User: A lone glutamine sits among the hydrophobic and basic residues of one helix on my target, the HMA domain of Arabidopsis thaliana heavy metal-associated isoprenylated plant protein 7.

Target sequence: PQEVVLKVYMHCEGCARKVRRCLKGFEGVEDVMTDCKTGKVVVKGEKADPLKVLARVQRKTHRQV

Starting nanobody: EVQLLESGGGLVQPGGSLRLSCAASGFLDDDDILSWVRQAPGKGPEWVSGITVSGRFEYYAASVKGRFTISRDNSKNTLYLQMNSLRAEDTAVYYCARYRPRDGRDGRGPRGQGTLVTVSS

In silico complex, binder last:
């Protein structure tokens, strides 16, 4: 089982939910946990590719400055 | 084209610290991801950490989270990996790599020759 820990600024729980939503069902991702206070996102999945996961989050949150 | 050059490896005791550098030359898109990949003797490569060129997003393998910190210095076009609380299992050759999301499969660009980190009493 592979875990990838992301550091992502999340202003509030709404931001955290958007991150979880953008990764739900993404290739290789089995579970996503967020903590908006620390900016931590834990992504679990045997087939999760950290580069693809990070690129996905970057693309989906690019316009959410 | 982008060239990557790693440095900073060496011999360190368990619990010690070491800072790796990766000098990048050439153009980097803000969407590019710079990463550290390591390979221990007799094992396959393992993703360690990565950061977007913009600096907005980082990732860490669970095995190094809380001990390693990735960073960039935009003024020097240099990627760093600060490694603290080193353990014997961190012994590996560490490589710097560039991933370009826009290119997809072709964006997994070059690695340098790597820099050896040995954690041993």
């Amino acid at each position: 089982p592979q875990e990838v820990v992301l550091k992502v600024y999340m202003h509030c729980e709404g931001c955290a939910r958007k991150v979880r939503r953008c990764l739900k069902g993404f290739e290789g991702v089995e579970d996503v946990m967020t903590d908006c206070k620390t900016g931590k996102v834990v992504v679990k999945g045997e087939k999760a590719d950290p580069l693809k996961v990070l690129a996905r989050v970057q693309r989906k949150t690019h316009r959410q400055v | 084209e982008v060239q990557l050059l790693e440095s900073g490896g060496g011999l360190v005791q368990p619990g010690g610290s070491l800072r790796l550098s990766c000098a990048a030359s050439g153009f980097l898109d803000d969407d590019d991801i710079l990463s550290w990949v390591r390979q221990a003797p007799g094992k396959g490569p393992e993703w360690v950490s990565g950061i977007t060129v913009s600096g907005r997003f980082e990732y860490y393998a669970a095995s190094v989270k809380g001990r390693f910190t990735i960073s960039r210095d935009n003024s020097k076009n240099t990627l760093y990996l600060q490694m603290n609380s080193l353990r014997a299992e961190d012994t590996a050759v560490y490589y710097c790599a560039r991933y370009r999301p826009r290119d997809g499969r072709d964006g997994r660009g070059p690695r340098g020759q790597g820099t050896l980190v040995t954690v041993s009493s």

How are mutants of this binder judged?

Model: Each is compared with the template, the best design so far. The structures are computer models, and every effect on binding is predicted from them, not measured. Residues are numbered sequentially along each chain, without an antibody scheme.

User: In the binder, I33 of CDR1 rests on target L51, L54 and A55, and R108 of CDR3 forms a salt bridge with target D49. Does I33P+R108L retain less affinity than the template?

Model: Yes, far less is predicted, and no reliable pose emerges. Proline may distort CDR1, and leucine cannot form the salt bridge, so either could be responsible.

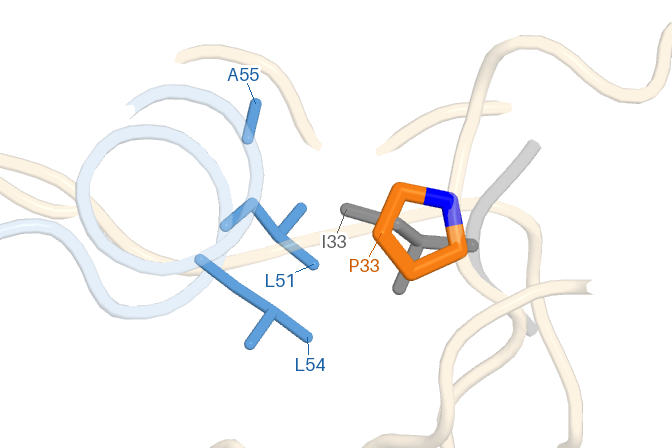
I33P is overlaid on the template's pose, with the old side chain gray, the new one orange and target L51, L54 and A55 blue. The close-ups each come from a single predicted structure, whose polar contacts are dashed; the text counts only contacts that most of the models share.

User: The binder's D31 makes a backbone hydrogen bond to target Q58, and its Y99 touches target L51. Is D31T+Y99F predicted to bind more strongly?

Model: No, it appears comparable, so the template stays. T31 only grazes Q58, while F99 keeps the L51 contact, suggesting that the ring matters more there than the hydroxyl.

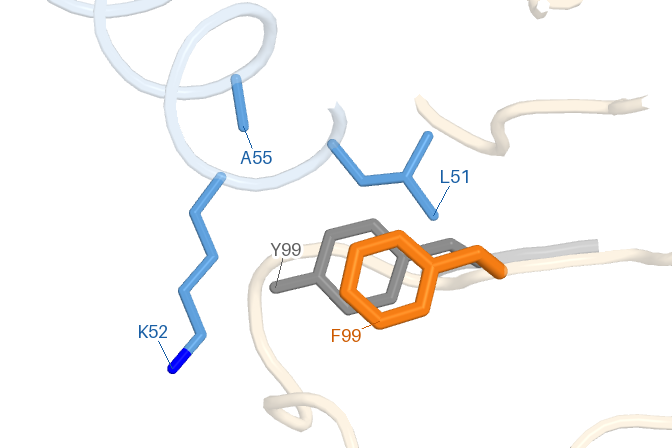
Y99F is shown beside target L51, K52 and A55.

User: Binder I33 lies on the helix, and T52 in CDR2 meets target L54 and Q58. After I33L+T52S, is binding more or less avid?

Model: Apparently neither; predicted binding is unchanged, and so is the template. L33 touches only L54 and S52 hardly reaches Q58, so some of this packing seems dispensable.

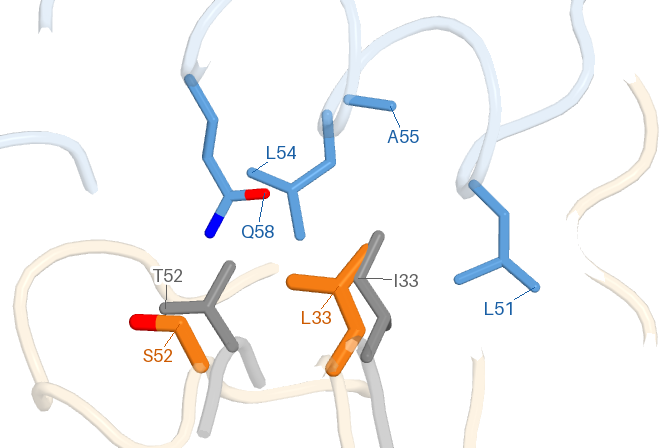
I33L+T52S is shown with target L51, L54, A55 and Q58.

User: I33Y+R108W replaces that helix-facing isoleucine and the partner of target D49. I'm curious whether it holds the target more firmly.

Model: No, less firmly in the prediction, with no settled pose. Crowding by the rings or loss of the salt bridge could explain it.

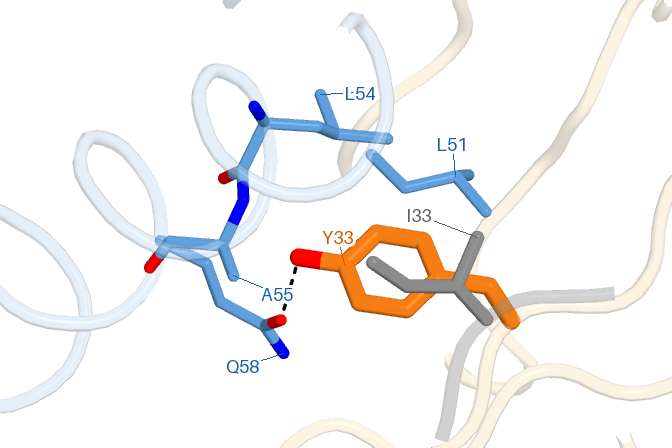
I33Y is shown near target L51, L54, A55 and Q58.

User: Binder F57 contacts target V8, L54, V57 and Q58, sharing L54 with binder I33. What does I33F+F57Q do to the strength of the complex?

Model: It is predicted to weaken it. The binder's placement is uncertain; a ring may fit poorly at 33, but the two effects cannot be separated.

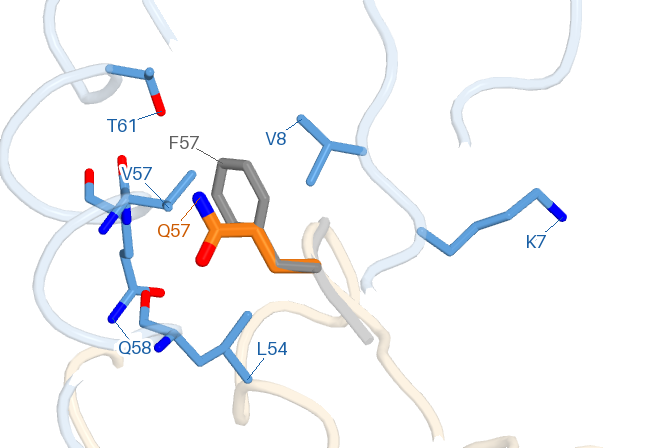
F57Q is overlaid on the template's pose near target V8, L54, V57 and Q58.

User: In CDR3, P101 touches target A55, while R105 has no consistent partner. Does P101Y+R105G reduce affinity?

Model: No, predicted affinity increases, and this mutant becomes the template. Neither new residue holds a steady contact. Binder S54 gains a hydrogen bond to target Q58, binder D31 trades its backbone bond to Q58 for packing, and some packing on target L51 and E3 disappears. These shifts do not clearly explain the gain.

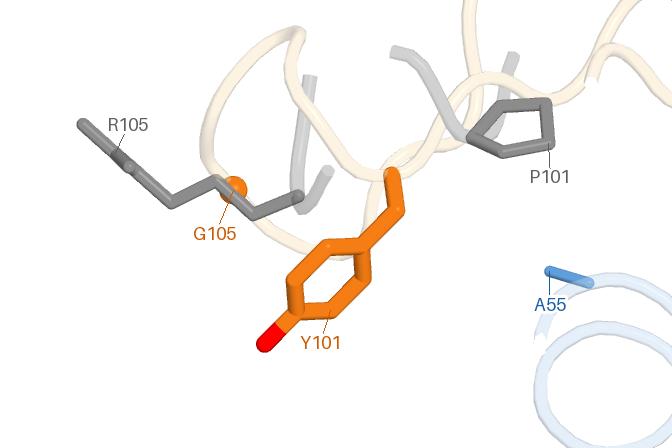
P101Y+R105G is shown with target A55.

User: Binder Y99 still leans on target L51. Does Y99V retain less affinity than the new template?

Model: Yes, it is expected to retain less. V99 still touches L51, and binder Y101 settles onto the helix, but binder I33 loses L51 and contacts with target Q58 thin out. The larger ring may help seat the neighboring loops.

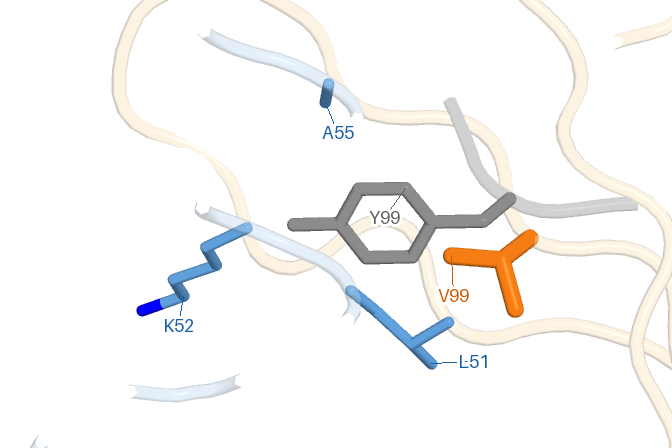
Y99V is shown beside target L51, K52 and A55.

User: Binder Y99 and R108 both touch target L51, and R108 also pairs with target D49. Is Y99R+R108K predicted to bind more strongly?

Model: No, it appears to bind more weakly, and the model finds no dependable arrangement. A charge at 99 may suit the leucine poorly, or lysine may be an imperfect stand-in for arginine.

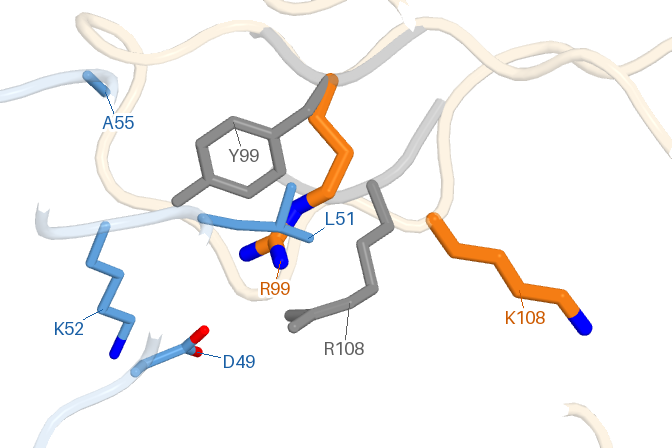
Y99R+R108K is overlaid on the template's pose near target D49, L51, K52 and A55.

User: Binder F57 now rests on target V8, V57 and Q58, and R108 keeps its salt bridge. After F57Y+R108Y, is binding more or less avid?

Model: Less avid, the prediction suggests. Y57 adds packing on target L54 and a hydrogen bond to target T61, while Y108 keeps target L51 but loses D49. The missing charge pair may outweigh the additions.

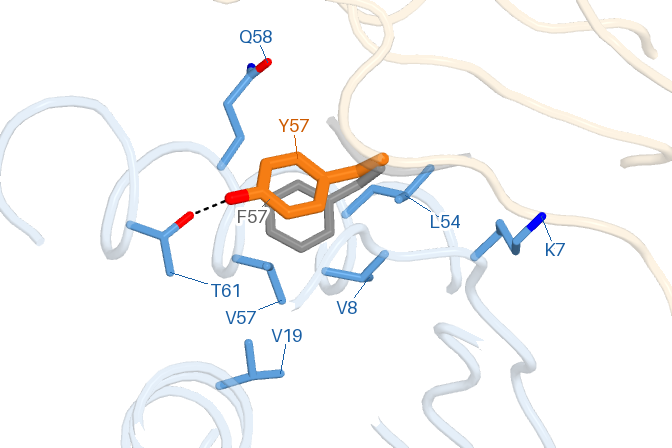
F57Y is shown among target V8, L54, V57, Q58 and T61.

User: I33F+F57S changes the binder's isoleucine on the helix and its ring on target V8, V57 and Q58. I wonder whether the target is held more firmly.

Model: No, far less firmly by prediction, and without a trustworthy pose. This again fits a shortage of room at 33, though serine at 57 may contribute.

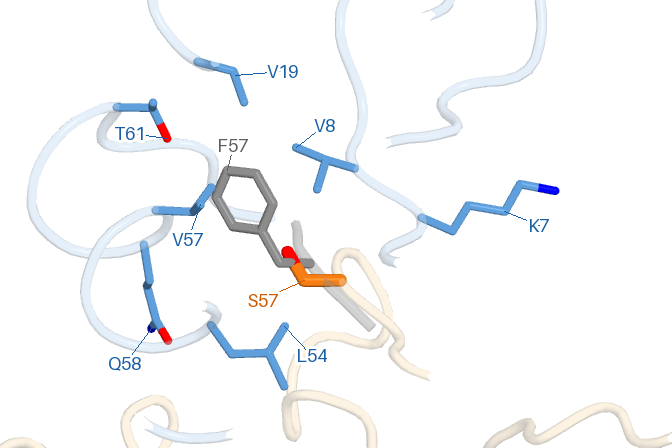
F57S is shown among target V8, L54, V57 and Q58.

User: Binder D31 lies against target Q58 and R59, and binder T52 hydrogen-bonds to Q58. What does D31Y+T52L do to the strength of the complex?

Model: It weakens the modelled complex and leaves the contacts unresolved. Leucine cannot make threonine's side-chain hydrogen bond, and either larger residue might crowd the glutamine.

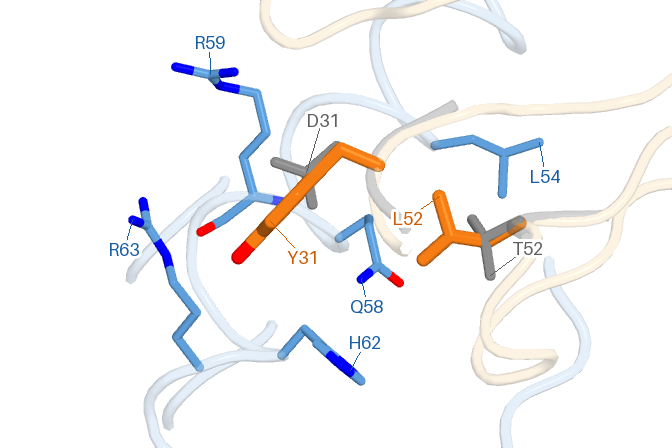
D31Y+T52L is overlaid on the template's pose near target L54, Q58, R59 and H62.

User: Binder R56 hydrogen-bonds to target T61, beside the F57 ring on target V8, V57 and Q58. Does R56K+F57P reduce affinity?

Model: Yes, predicted affinity decreases. No clear pose emerges, but proline could disturb the CDR2 backbone where it pairs with the target's strand, and lysine might miss T61.

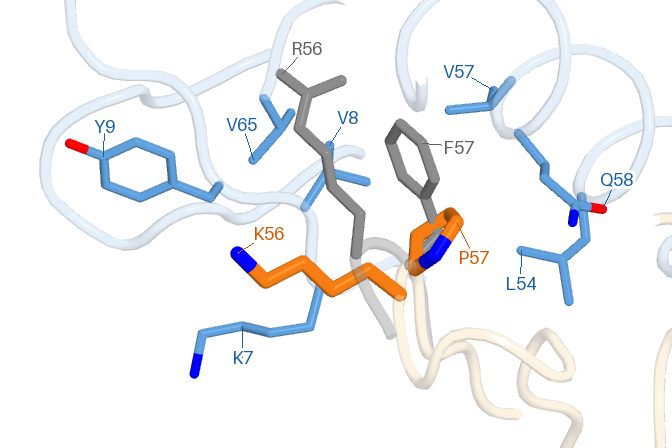
R56K+F57P is shown near target K7, V8, Y9 and Q58.

User: Binder S54 and R56 hydrogen-bond to target Q58 and T61, respectively. Does S54K+R56W retain less affinity?

Model: Yes, it is computed to retain less. The binder cannot be placed reliably; perhaps the bulkier side chains disrupt those polar contacts.

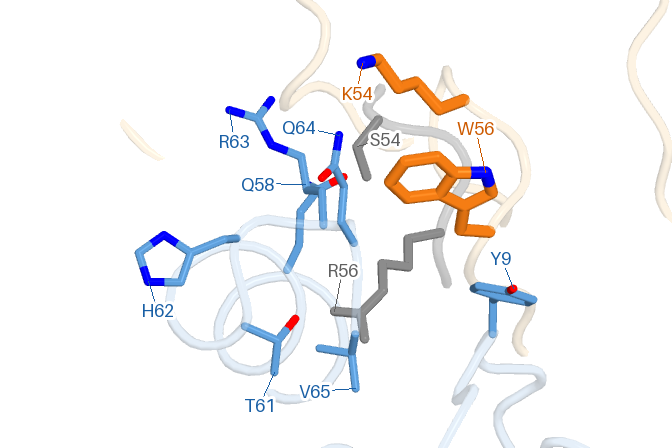
S54K+R56W is shown with target Y9, Q58, T61 and H62.

User: D31R reverses the binder's charge next to target Q58 and R59. Is it predicted to bind more strongly?

Model: No, it appears comparable and is not carried forward. R31 merely brushes Q58, and binder S54 loses its bond there. New backbone hydrogen bonds may compensate, linking binder D32 and V53 to Q58, and binder R56 to target Y9.

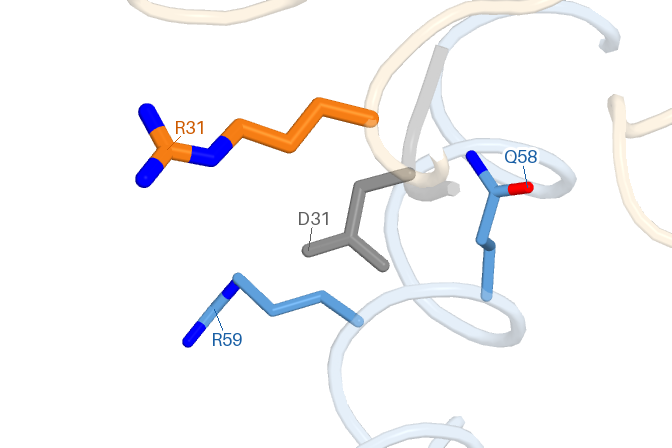
D31R is shown beside target Q58 and R59.

User: Binder T52 both touches and hydrogen-bonds to target Q58. After T52H, is binding more or less avid?

Model: Much less avid, according to the prediction, with no convincing pose. The histidine ring is probably too large to sit so close to the helix.

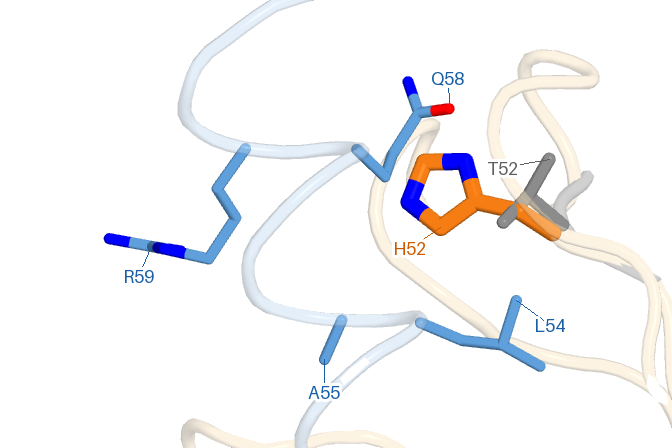
T52H is overlaid on the template's pose near target L54, A55, Q58 and R59.

User: F57A removes the binder's ring from target V8, V57 and Q58. I'm curious whether that leaves the target bound more firmly.

Model: Yes, more firmly in the prediction, and it becomes the template. A57 touches only V8, but binder R56 gains a backbone-to-backbone hydrogen bond with target Y9. The small side chain may let CDR2 pair more closely with the target's strand. Earlier substitutions at 57 all came with a second change, which obscures their own effects.

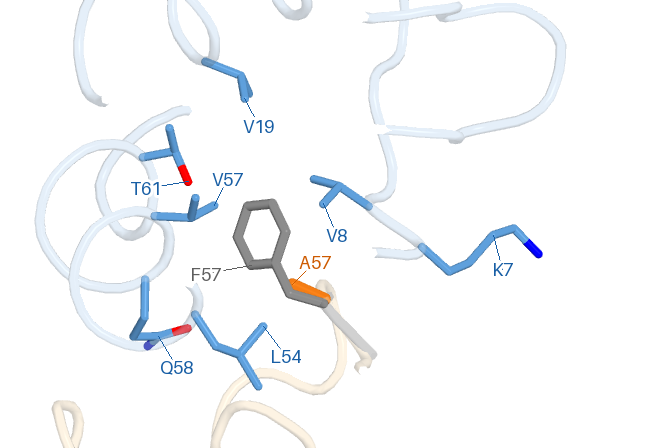
F57A is shown among target K7, V8, L54, V57 and Q58.

User: Binder S54 bonds to target Q58, and binder Y59 nestles against target V4, L6 and P50. What does S54L+Y59E do to the strength of the complex?

Model: It is expected to weaken it. The new leucine trades the hydrogen bond for contact with target H62, and E59 lies on target L6, P50 and L54. Both the lost bond and a charge in a hydrophobic patch are plausible costs.

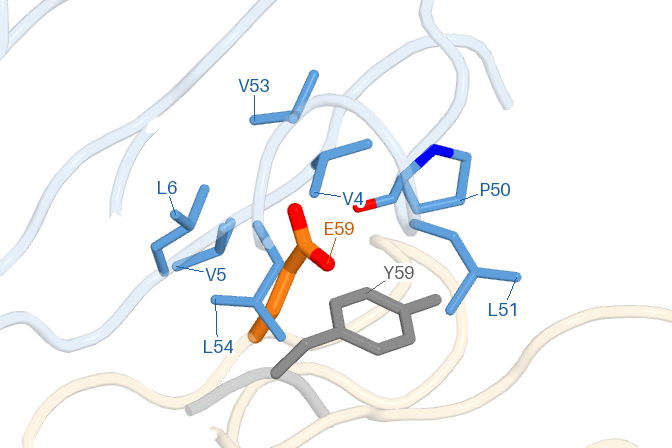
Y59E is shown near target V4, L6, P50 and L54.

User: Binder T52 touches target L54 and bonds to target Q58, while binder E58 pairs its backbone with target K7. Does T52S+E58Y reduce affinity?

Model: No, predicted affinity rises greatly, making this the template. Y58 keeps the backbone bond and adds packing against K7, plausibly because a ring suits lysine's long, charged side chain. S52 still touches Q58, and binder D31 gains hydrogen bonds to target Q58 and H62. Neither substitution appears alone, so the credit belongs to the pair.

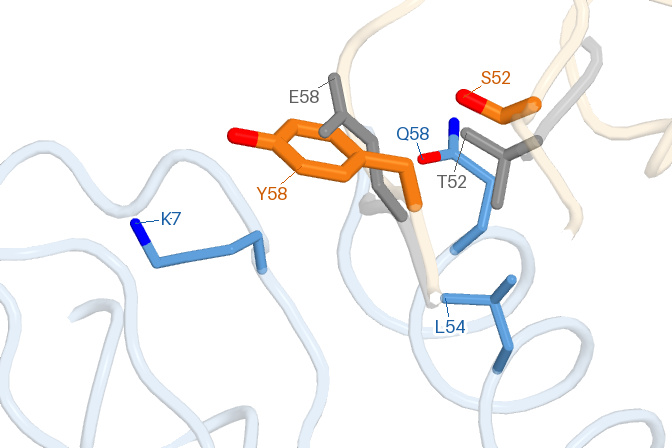
T52S+E58Y is shown with target K7, L54 and Q58.

User: Binder S52 now sits against target Q58. Does S52H retain less affinity?

Model: Yes, far less is predicted. H52 hydrogen-bonds to Q58 and the backbone of target L54, but binder D31 loses its hold on target H62, and binder R102 approaches the like-charged target R59. The ring seems to make its own contacts at the expense of others.

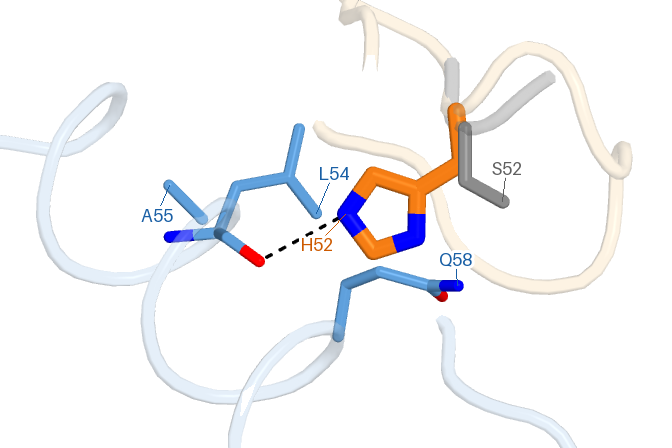
S52H is shown beside target L54, A55 and Q58.

User: Which design comes out best overall?

Model: The one carrying T52S+F57A+E58Y+P101Y+R105G. It is predicted to bind far better than the starting nanobody, and its interface is modelled with confidence.

Final sequence: EVQLLESGGGLVQPGGSLRLSCAASGFLDDDDILSWVRQAPGKGPEWVSGISVSGRAYYYAASVKGRFTISRDNSKNTLYLQMNSLRAEDTAVYYCARYRYRDGGDGRGPRGQGTLVTVSS

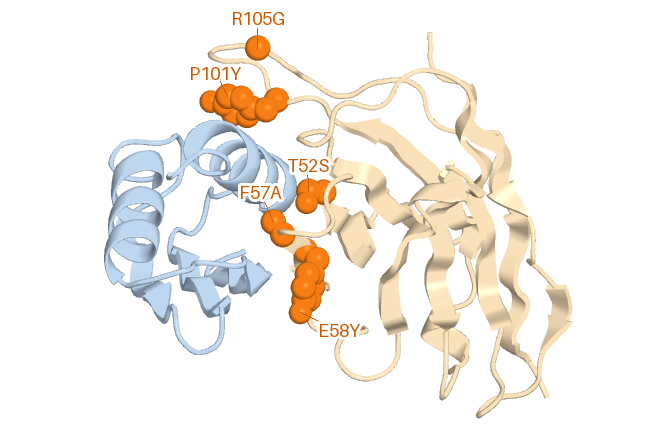
The whole final complex is shown with the target pale blue, the binder pale orange and the substituted side chains as orange spheres.

User: What does this target want from a binder?

Model: The predictions favor a CDR2 that pairs with the target's strand, with the backbones of binder R56 and Y58 bonded to target Y9 and K7. Between them, alanine at 57 does better than phenylalanine. Binder Y59 covers target V4, L6 and P50, while binder I33, W47 and an aromatic residue at 99 cover the hydrophobic helix face around target L51.

Near target Q58, they favor a small residue at binder 52, serine or threonine, with polar neighbors. Complementary charges line the rim of the final model: binder R108 with target D49, binder D31 with target R59, and binder D103 with target R56 and K60. Binder Y101 also reaches the helix there. No mutant isolates a benefit from these contacts, and position 31 tolerates even arginine in an earlier template.

The predictions argue most directly against histidine at 52 and valine at 99. Less certainly, because the substitutions come in pairs, they disfavor proline or aromatic rings at 33, bulky residues at 54, proline at 57, an acid at 59, and replacing the binder's arginines at 56 or 108.